Scientist: Which surface does this nanobody cover on its target, a DUF982 domain-containing protein from Rhizobium? Here are the sequences, each numbered sequentially rather than by an antibody scheme.

Target: MSLRDCGQGVDVMQHSHGVWSSWVTVVFEHDNVRTLASPREALDVLQGEWPRPGGPRHRNAVNACRGALDKTTPLAIARASFLSACGEAGMACAVTAACPPHPVSITIP

Starting nanobody: EVQLVESGGGLVQAGGSLRLSCVASGIDASLLDVAWYRQPPGNERDWVATIDDDKTFYADSVKGRFTVSRDNAKNTLYLQMNSLEPEDTATYYCWDLDHDIWGQGTLVTVSS

Predicted starting complex, target first:
């Protein structure tokens, strides 16, 4: 989902299939920045080009995102598990507002 | 620093009860969103239950048997486990979702 679909796109998707209320922005190799709005998107990257696969936090995030898709694990658990996996892999990531085309001032400590 | 320490694990017979504690330091428990996980021997960690603000959520396998609660005066989160079954045997962990802090775990063994 692009940052330019702020509000309107997010509202529609949030009512359909497990979209997070606050999104996750991740920095991949070569400064490739992506913003993920859902456990589905998170699972795709966890099972795709993950830099250091197979660690305990990576496996936990895969399971949590699958559980969220099956509605057996809360969305917040899937998001937190994904952030934890990013840390394990040495990737920069942060929770960001769901509507970033009009960014509020965000102080990153 | 935020730290979590689990305790209360042990050996219990099937049908028994056990209460696990997760003592927080470096943050008030009233501000914590905590998830309980368990790792059965030779398996992955599985989500068990969550307390998020005033709401509690449970995995289907433990719903009706396990209860999460908070005691702000003792800065502690509890997992009350009733009607225990051998399949509940695992190392139980508490996890602070916001700070990505895990406890070291406490072993629960349920014998037939």
């Amino acid at each position: 989902m692009s940052l330019r679909d702020c509000g309107q796109g997010v509202d529609v998707m949030q009512h359909s299939h497990g979209v997070w209320s606050s999104w996750v922005t991740v920095v991949f190799e070569h400064d490739n920045v992506r913003t993920l709005a859902s456990p589905r998107e998170a699972l795709d990257v966890l099972q795709g080009e993950w830099p250091r696969p197979g660690g305990p936090r990576h496996r936990n995030a895969v399971n949590a995102c699958r559980g969220a898709l099956d509605k057996t694990t809360p969305l917040a658990i899937a998001r937190a598990s994904f952030l934890s996996a990013c840390g394990e892999a040495g990737m920069a990531c942060a929770v960001t507002a769901a509507c970033p085309p009009h960014p509020v001032s965000i102080t990153i400590p | 620093e935020v730290q979590l320490v689990e305790s209360g694990g042990g050996l219990v017979q099937a049908g028994g009860s056990l209460r696990l504690s997760c003592v927080a330091s470096g943050i008030d428990a009233s501000l914590l969103d905590v998830a309980w996980y368990r790792q059965p021997p030779g398996n992955e960690r599985d989500w068990v239950a969550t307390i998020d603000d005033d709401k509690t959520f449970y995995a289907d396998s433990v719903k009706g048997r396990f209860t999460v609660s908070r005691d702000n005066a003792k800065n502690t989160l509890y997992l009350q486990m009733n009607s225990l079954e051998p399949e509940d045997t695992a190392t139980y962990y508490c996890w602070d979702l916001d700070h990505d802090i895990w406890g070291q775990g406490t072993l629960v063994t349920v014998s037939s």

Colleague: It covers two helical stretches, around the target's Arg59 and Ile77, and a loop bearing Pro74. The nanobody's Trp47 rests on Pro74 and Ile77, its Tyr37 touches Asn60 and Ile77, and its Glu44 forms a salt bridge with Arg59. All structures and binding outcomes here are computed, not measured. Each round is compared with the parent, the best design so far.

Scientist: The first round makes two swaps in the nanobody's CDR3, Leu97→Phe and Asp100→Tyr. What do the old residues touch?

Colleague: Leu97 lies against the target's Ile77 and Ala80, while Asp100 makes a salt bridge with its Arg57 and a hydrogen bond with Ser84. Predicted affinity is much lower, with no reliable pose. Added bulk or lost charge could be responsible.

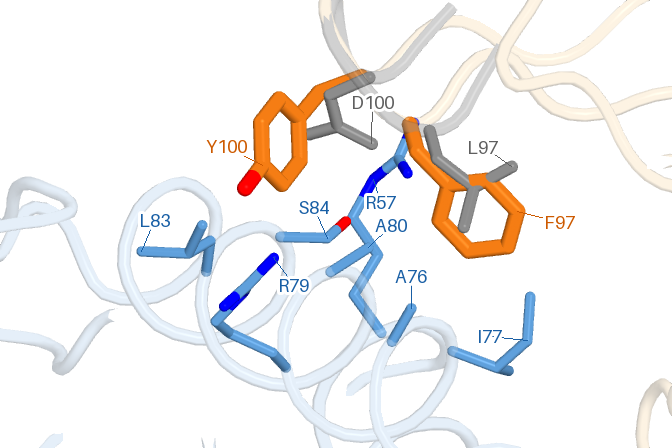
Leu97→Phe and Asp100→Tyr overlaid on the parent's pose near target Arg57, Ile77 and Ser84, with old side chains gray, new ones orange and target residues blue. The close-ups each come from a single predicted structure, whose polar contacts are dashed; only those that persist from model to model count as bonds in the text.

Scientist: What about Asp28→Gly in CDR1 with Asp54→Glu in CDR2?

Colleague: Neither aspartate touches the target consistently. The pair is computed to be strongly unfavorable, leaving the binding mode uncertain. Contacts don't explain it, though glycine might loosen CDR1.

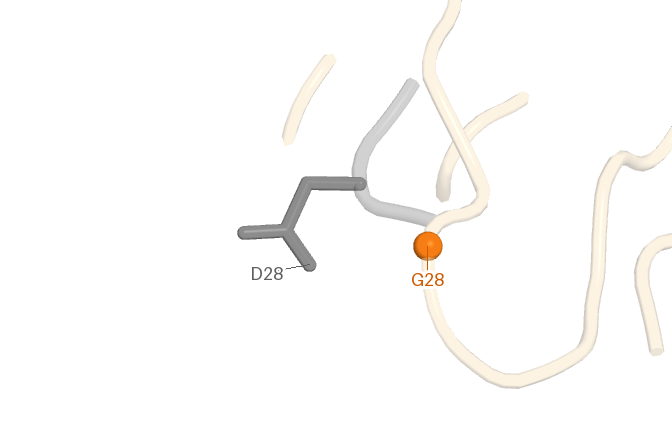
Asp28→Gly overlaid on the parent's pose, with no target residue close enough to draw.

Scientist: And Asp54→Glu with Phe57→Gln, both in CDR2?

Colleague: Asp54 has no lasting contact, and the nanobody's Phe57 rests on the target's Pro74. Predicted affinity is higher, so both swaps enter the parent. Gln57 still meets Pro74, which apparently needs no aromatic partner, and Glu54 makes no lasting contact. The gain is unexplained, but it shifts suspicion for the previous loss toward Asp28→Gly.

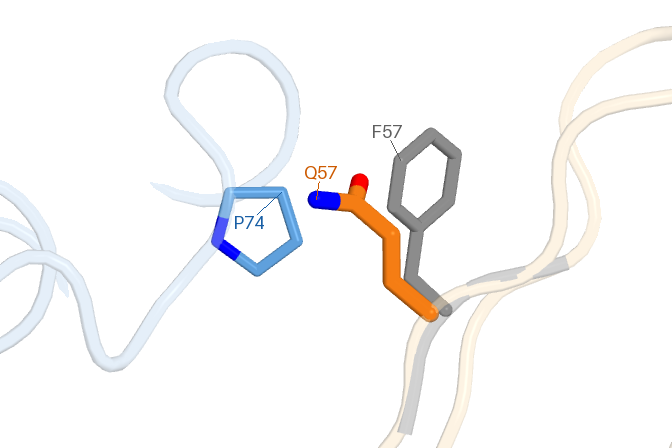
Phe57→Gln beside target Pro74.

Scientist: How do Thr50→Ser in CDR2 and Leu97→Lys fare?

Colleague: In this parent, Thr50 only grazes the target's Ile77, while Leu97 covers Ile77 and Ala80. Predicted affinity is far lower, and no dependable pose emerges. Burying a charge against those nonpolar residues is probably costly.

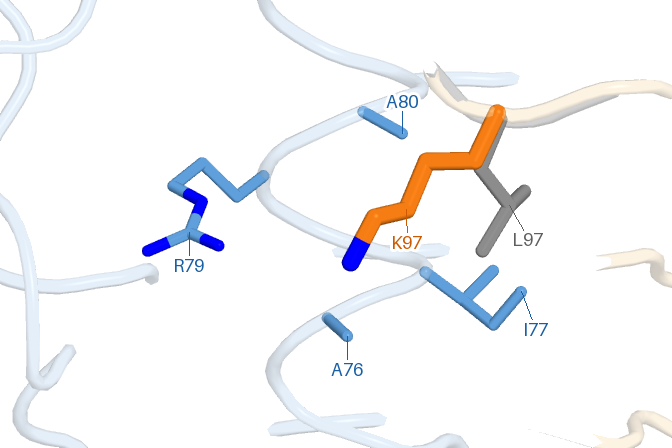
Leu97→Lys overlaid on the parent's pose near target Ile77 and Ala80.

Scientist: Suppose Asp52→Leu in CDR2 comes with Leu97→Ile?

Colleague: Asp52 has no regular partner, and Leu97 sits on the target's Ile77 and Ala80. Predicted affinity is about the same, so the parent stays. Leu52 brushes the target's Ala76, and Ile97 keeps Ile77 but loses Ala80. A similarly sized hydrophobic residue seems acceptable at 97, though the swaps could offset each other.

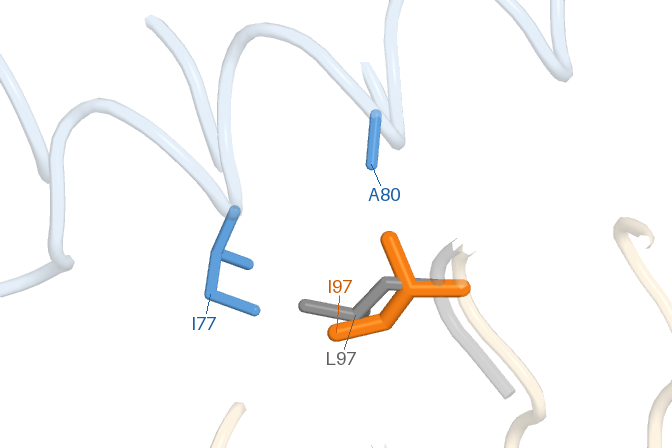
Leu97→Ile with target Ile77 and Ala80.

Scientist: What happens with Leu97→Asn and Asp100→Asn?

Colleague: These replace the hydrophobic contact with the target's Ile77 and Ala80 and the acid facing its Arg57. The combination is computed to be highly unfavorable, without a convincing pose. Asparagine is polar but neutral, so it may serve neither role.

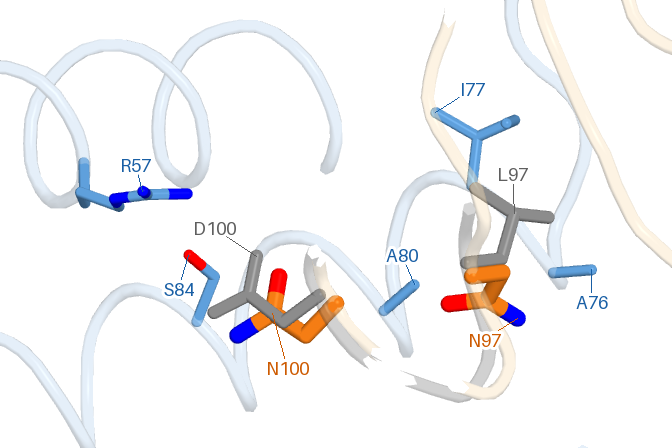
Leu97→Asn and Asp100→Asn overlaid on the parent's pose near target Arg57, Ile77 and Ser84.

Scientist: And Leu97→Met with Asp100→Asn?

Colleague: The same contacts are at stake. Predicted affinity is again much lower, and the pose is doubtful. Methionine keeps position 97 hydrophobic, which points toward the lost charge at 100, although its flexibility could also matter.

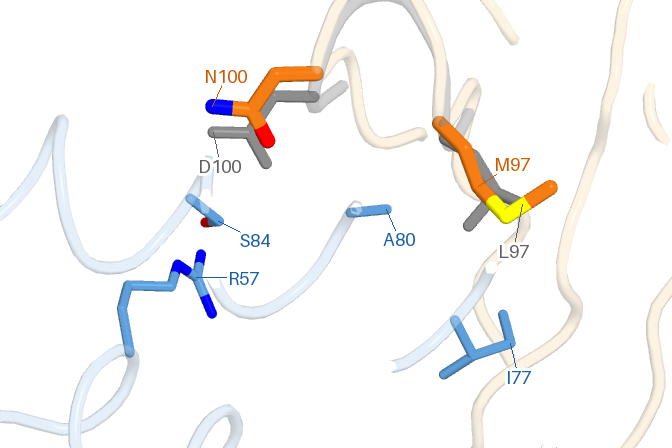
Leu97→Met and Asp100→Asn near target Arg57, Ile77, Ala80 and Ser84.

Scientist: Where does Trp95→Thr, also in CDR3, lead with Asp100→Tyr?

Colleague: Trp95 lies across the target's Ala80 and Ser81, near Asp100's partner Ser84. This is computed to be very unfavorable, with no settled placement. Threonine probably cannot cover the stretch of helix that tryptophan does, but Asp100 is gone too.

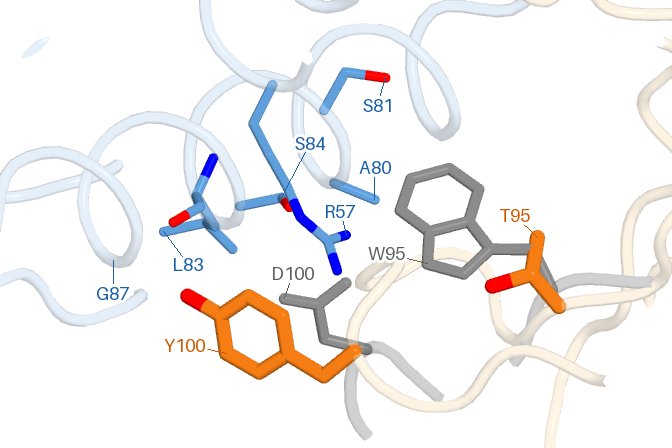
Trp95→Thr and Asp100→Tyr overlaid on the parent's pose near target Arg57, Ala80, Ser81 and Ser84.

Scientist: How about Thr50→Gly with Leu97→Arg?

Colleague: Both old residues meet the target's Ile77, Thr50 only lightly. Predicted affinity is far lower, and the complex is poorly defined. Like lysine, arginine brings charge to a nonpolar patch, while glycine may leave a gap.

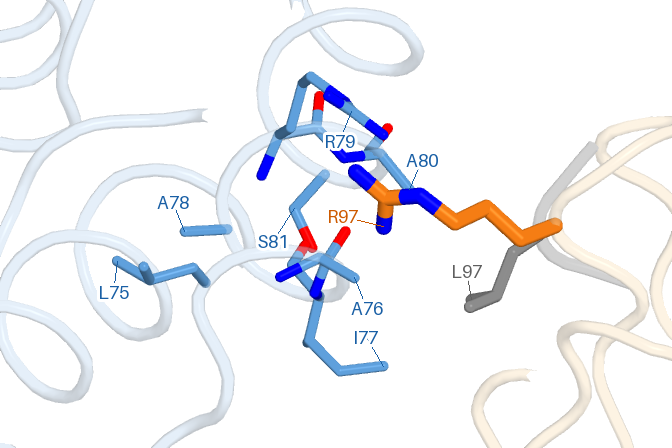
Leu97→Arg overlaid on the parent's pose near target Ile77, Arg79 and Ala80.

Scientist: What do Thr50→Ile and Asp100→Glu do?

Colleague: Thr50 skims the target's Ile77, and Asp100 engages Arg57 and Ser84. Together the swaps are computed to be strongly unfavorable, with no trustworthy pose. The charge survives, so glutamate's extra length may matter, or isoleucine may fit poorly.

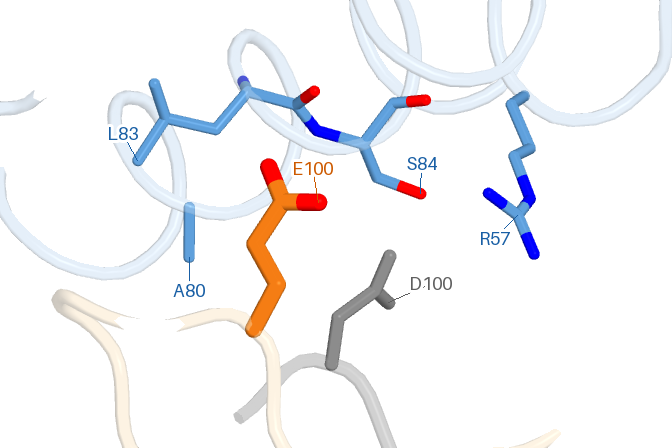
Asp100→Glu near target Arg57 and Ser84.

Scientist: And Leu97→Ile with Asp100→Ala?

Colleague: Leu97 contacts the target's Ile77 and Ala80, and Asp100 its Arg57 and Ser84. Predicted affinity is much lower, with the pose unresolved. Since Ile97 is tolerated alongside Leu52, the likelier cause is alanine, which forms neither a salt bridge nor a side-chain hydrogen bond.

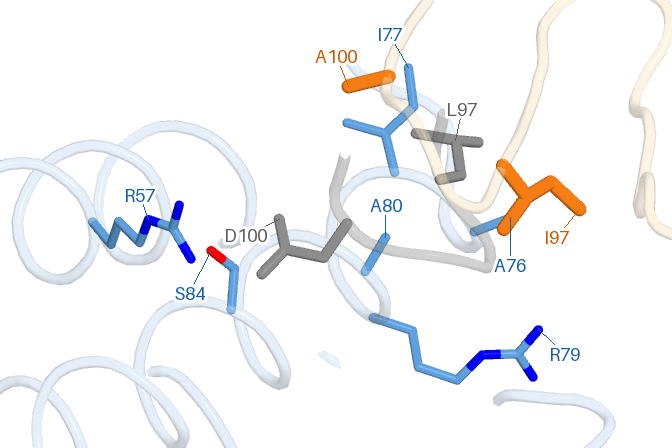
Leu97→Ile and Asp100→Ala near target Arg57, Ile77 and Ser84.

Scientist: What comes of Trp95→Met and Leu97→Phe?

Colleague: The old pair covers the target's Ile77, Ala80 and Ser81. The round is computed to be very unfavorable and yields no clear pose. Both replacements are hydrophobic, suggesting that shape matters too.

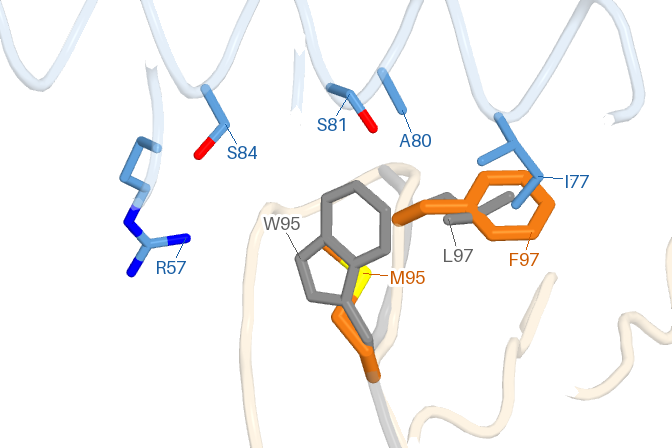
Trp95→Met and Leu97→Phe overlaid on the parent's pose near target Ile77, Ala80 and Ser81.

Scientist: How does Asp52→Ile go with Asp100→Leu?

Colleague: Of these aspartates, only Asp100 has steady partners, the target's Arg57 and Ser84. Predicted affinity is far lower, with no credible placement. Leucine roughly matches aspartate's shape but probably leaves those polar partners unsatisfied.

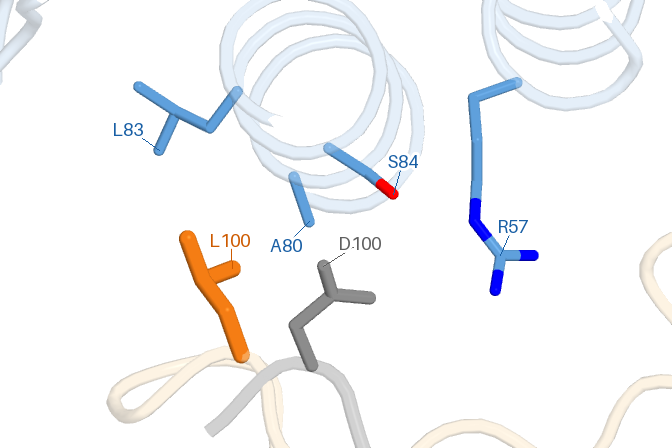
Asp100→Leu near target Arg57 and Ser84.

Scientist: What about Thr50→Ser and Asp52→Trp?

Colleague: Between them, the old residues offer just Thr50's faint touch on the target's Ile77. The swaps are computed to be highly unfavorable, and the pose is unreliable. Tryptophan may crowd the interface, but Ser50 also appears in an earlier loss.

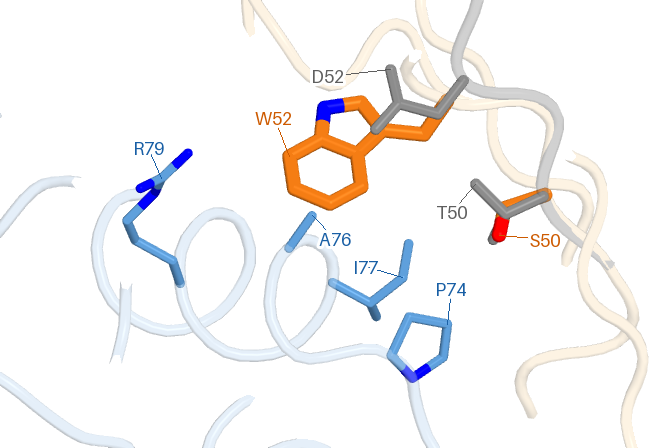
Thr50→Ser and Asp52→Trp overlaid on the parent's pose near target Pro74, Ala76 and Ile77.

Scientist: And Thr50→Phe with Leu97→Trp?

Colleague: Thr50 is at the edge of the target's Ile77, and Leu97 rests on Ile77 and Ala80. Predicted affinity is much lower. Yet Phe50 reaches the target's Pro74 and Ile77, and Trp97 touches Leu3, Ile77 and Ala80. More contact need not mean a better fit, and the rings may strain the packing.

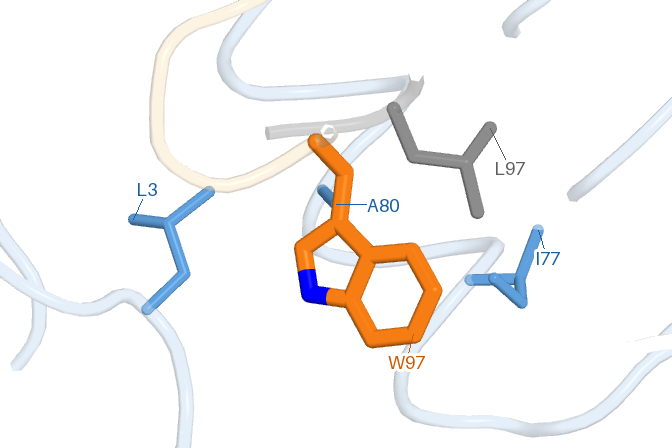
Leu97→Trp with target Leu3, Ile77 and Ala80.

Scientist: What follows from Leu32→Glu in CDR1 and Thr56→Leu in CDR2?

Colleague: Neither old residue has a steady target contact. The pair is computed to be favorable and joins the parent. The new side chains also lack steady contacts, but the nanobody's Asp52 now rests against the target's Ala76. The loops may settle differently, though neither swap can be credited alone.

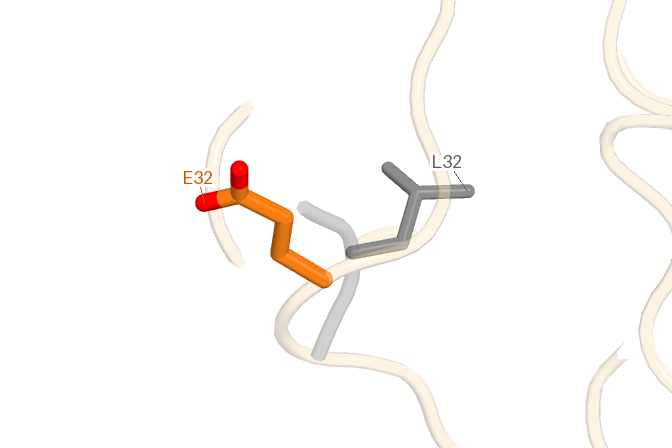
Leu32→Glu, with no target residue close enough to draw.

Scientist: How do Gln57→Tyr and Leu97→Gln compare with that parent?

Colleague: Gln57 touches the target's Pro74, and Leu97 its Ile77 and Ala80. Predicted affinity is far lower, with no firm pose. A polar amide probably suits that hydrophobic patch poorly, though tyrosine may contribute.

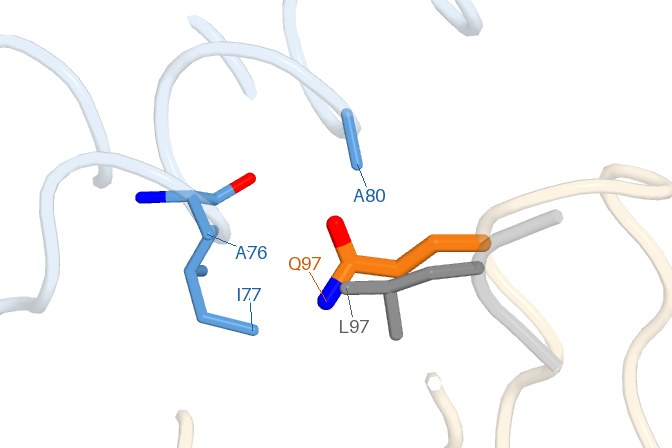
Leu97→Gln overlaid on the parent's pose near target Ala76, Ile77 and Ala80.

Scientist: Which design is best overall?

Colleague: The one carrying Leu32→Glu, Asp54→Glu, Thr56→Leu and Phe57→Gln. Its predicted affinity is much higher than the starting nanobody's, and its modelled interface is moderately confident.

Final nanobody: EVQLVESGGGLVQAGGSLRLSCVASGIDASLEDVAWYRQPPGNERDWVATIDDEKLQYADSVKGRFTVSRDNAKNTLYLQMNSLEPEDTATYYCWDLDHDIWGQGTLVTVSS

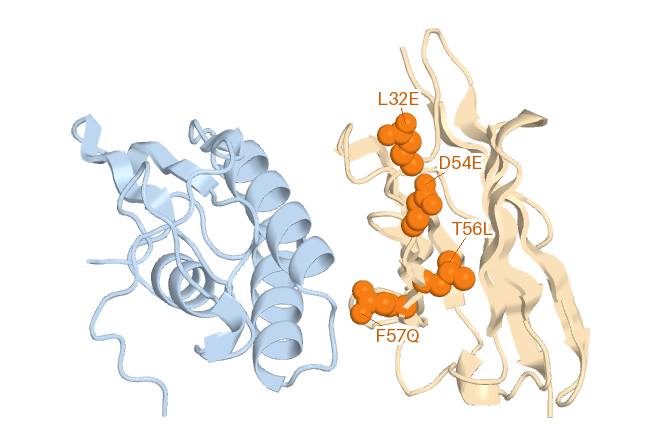
The final complex, with the target pale blue, the nanobody pale orange and side chains that differ from the start as orange spheres.

Scientist: So what does this target want from a binder?

Colleague: The predictions favor close, mostly hydrophobic packing on the target's Pro74, Ile77, Ala80 and Ser81. That comes from the nanobody's broad Trp47 and Trp95 rings, a small Thr50 and a medium, branched residue such as leucine at 97, with glutamine sufficing at 57. The nanobody's Glu44, never varied, pairs with the target's Arg59.

They also favor aspartate at the nanobody's position 100. In the final model it still hydrogen-bonds to the target's Ser84, but the salt bridge is absent and the nanobody's Trp102 lies against target Arg57, so charge may not be the whole reason.

Since every swap comes paired, the cautions are inferences: avoid charged, polar or aromatic residues at 97, and avoid replacing Thr50, Trp95 or Asp100. The predicted gains come from CDR1 and CDR2 swaps around that core.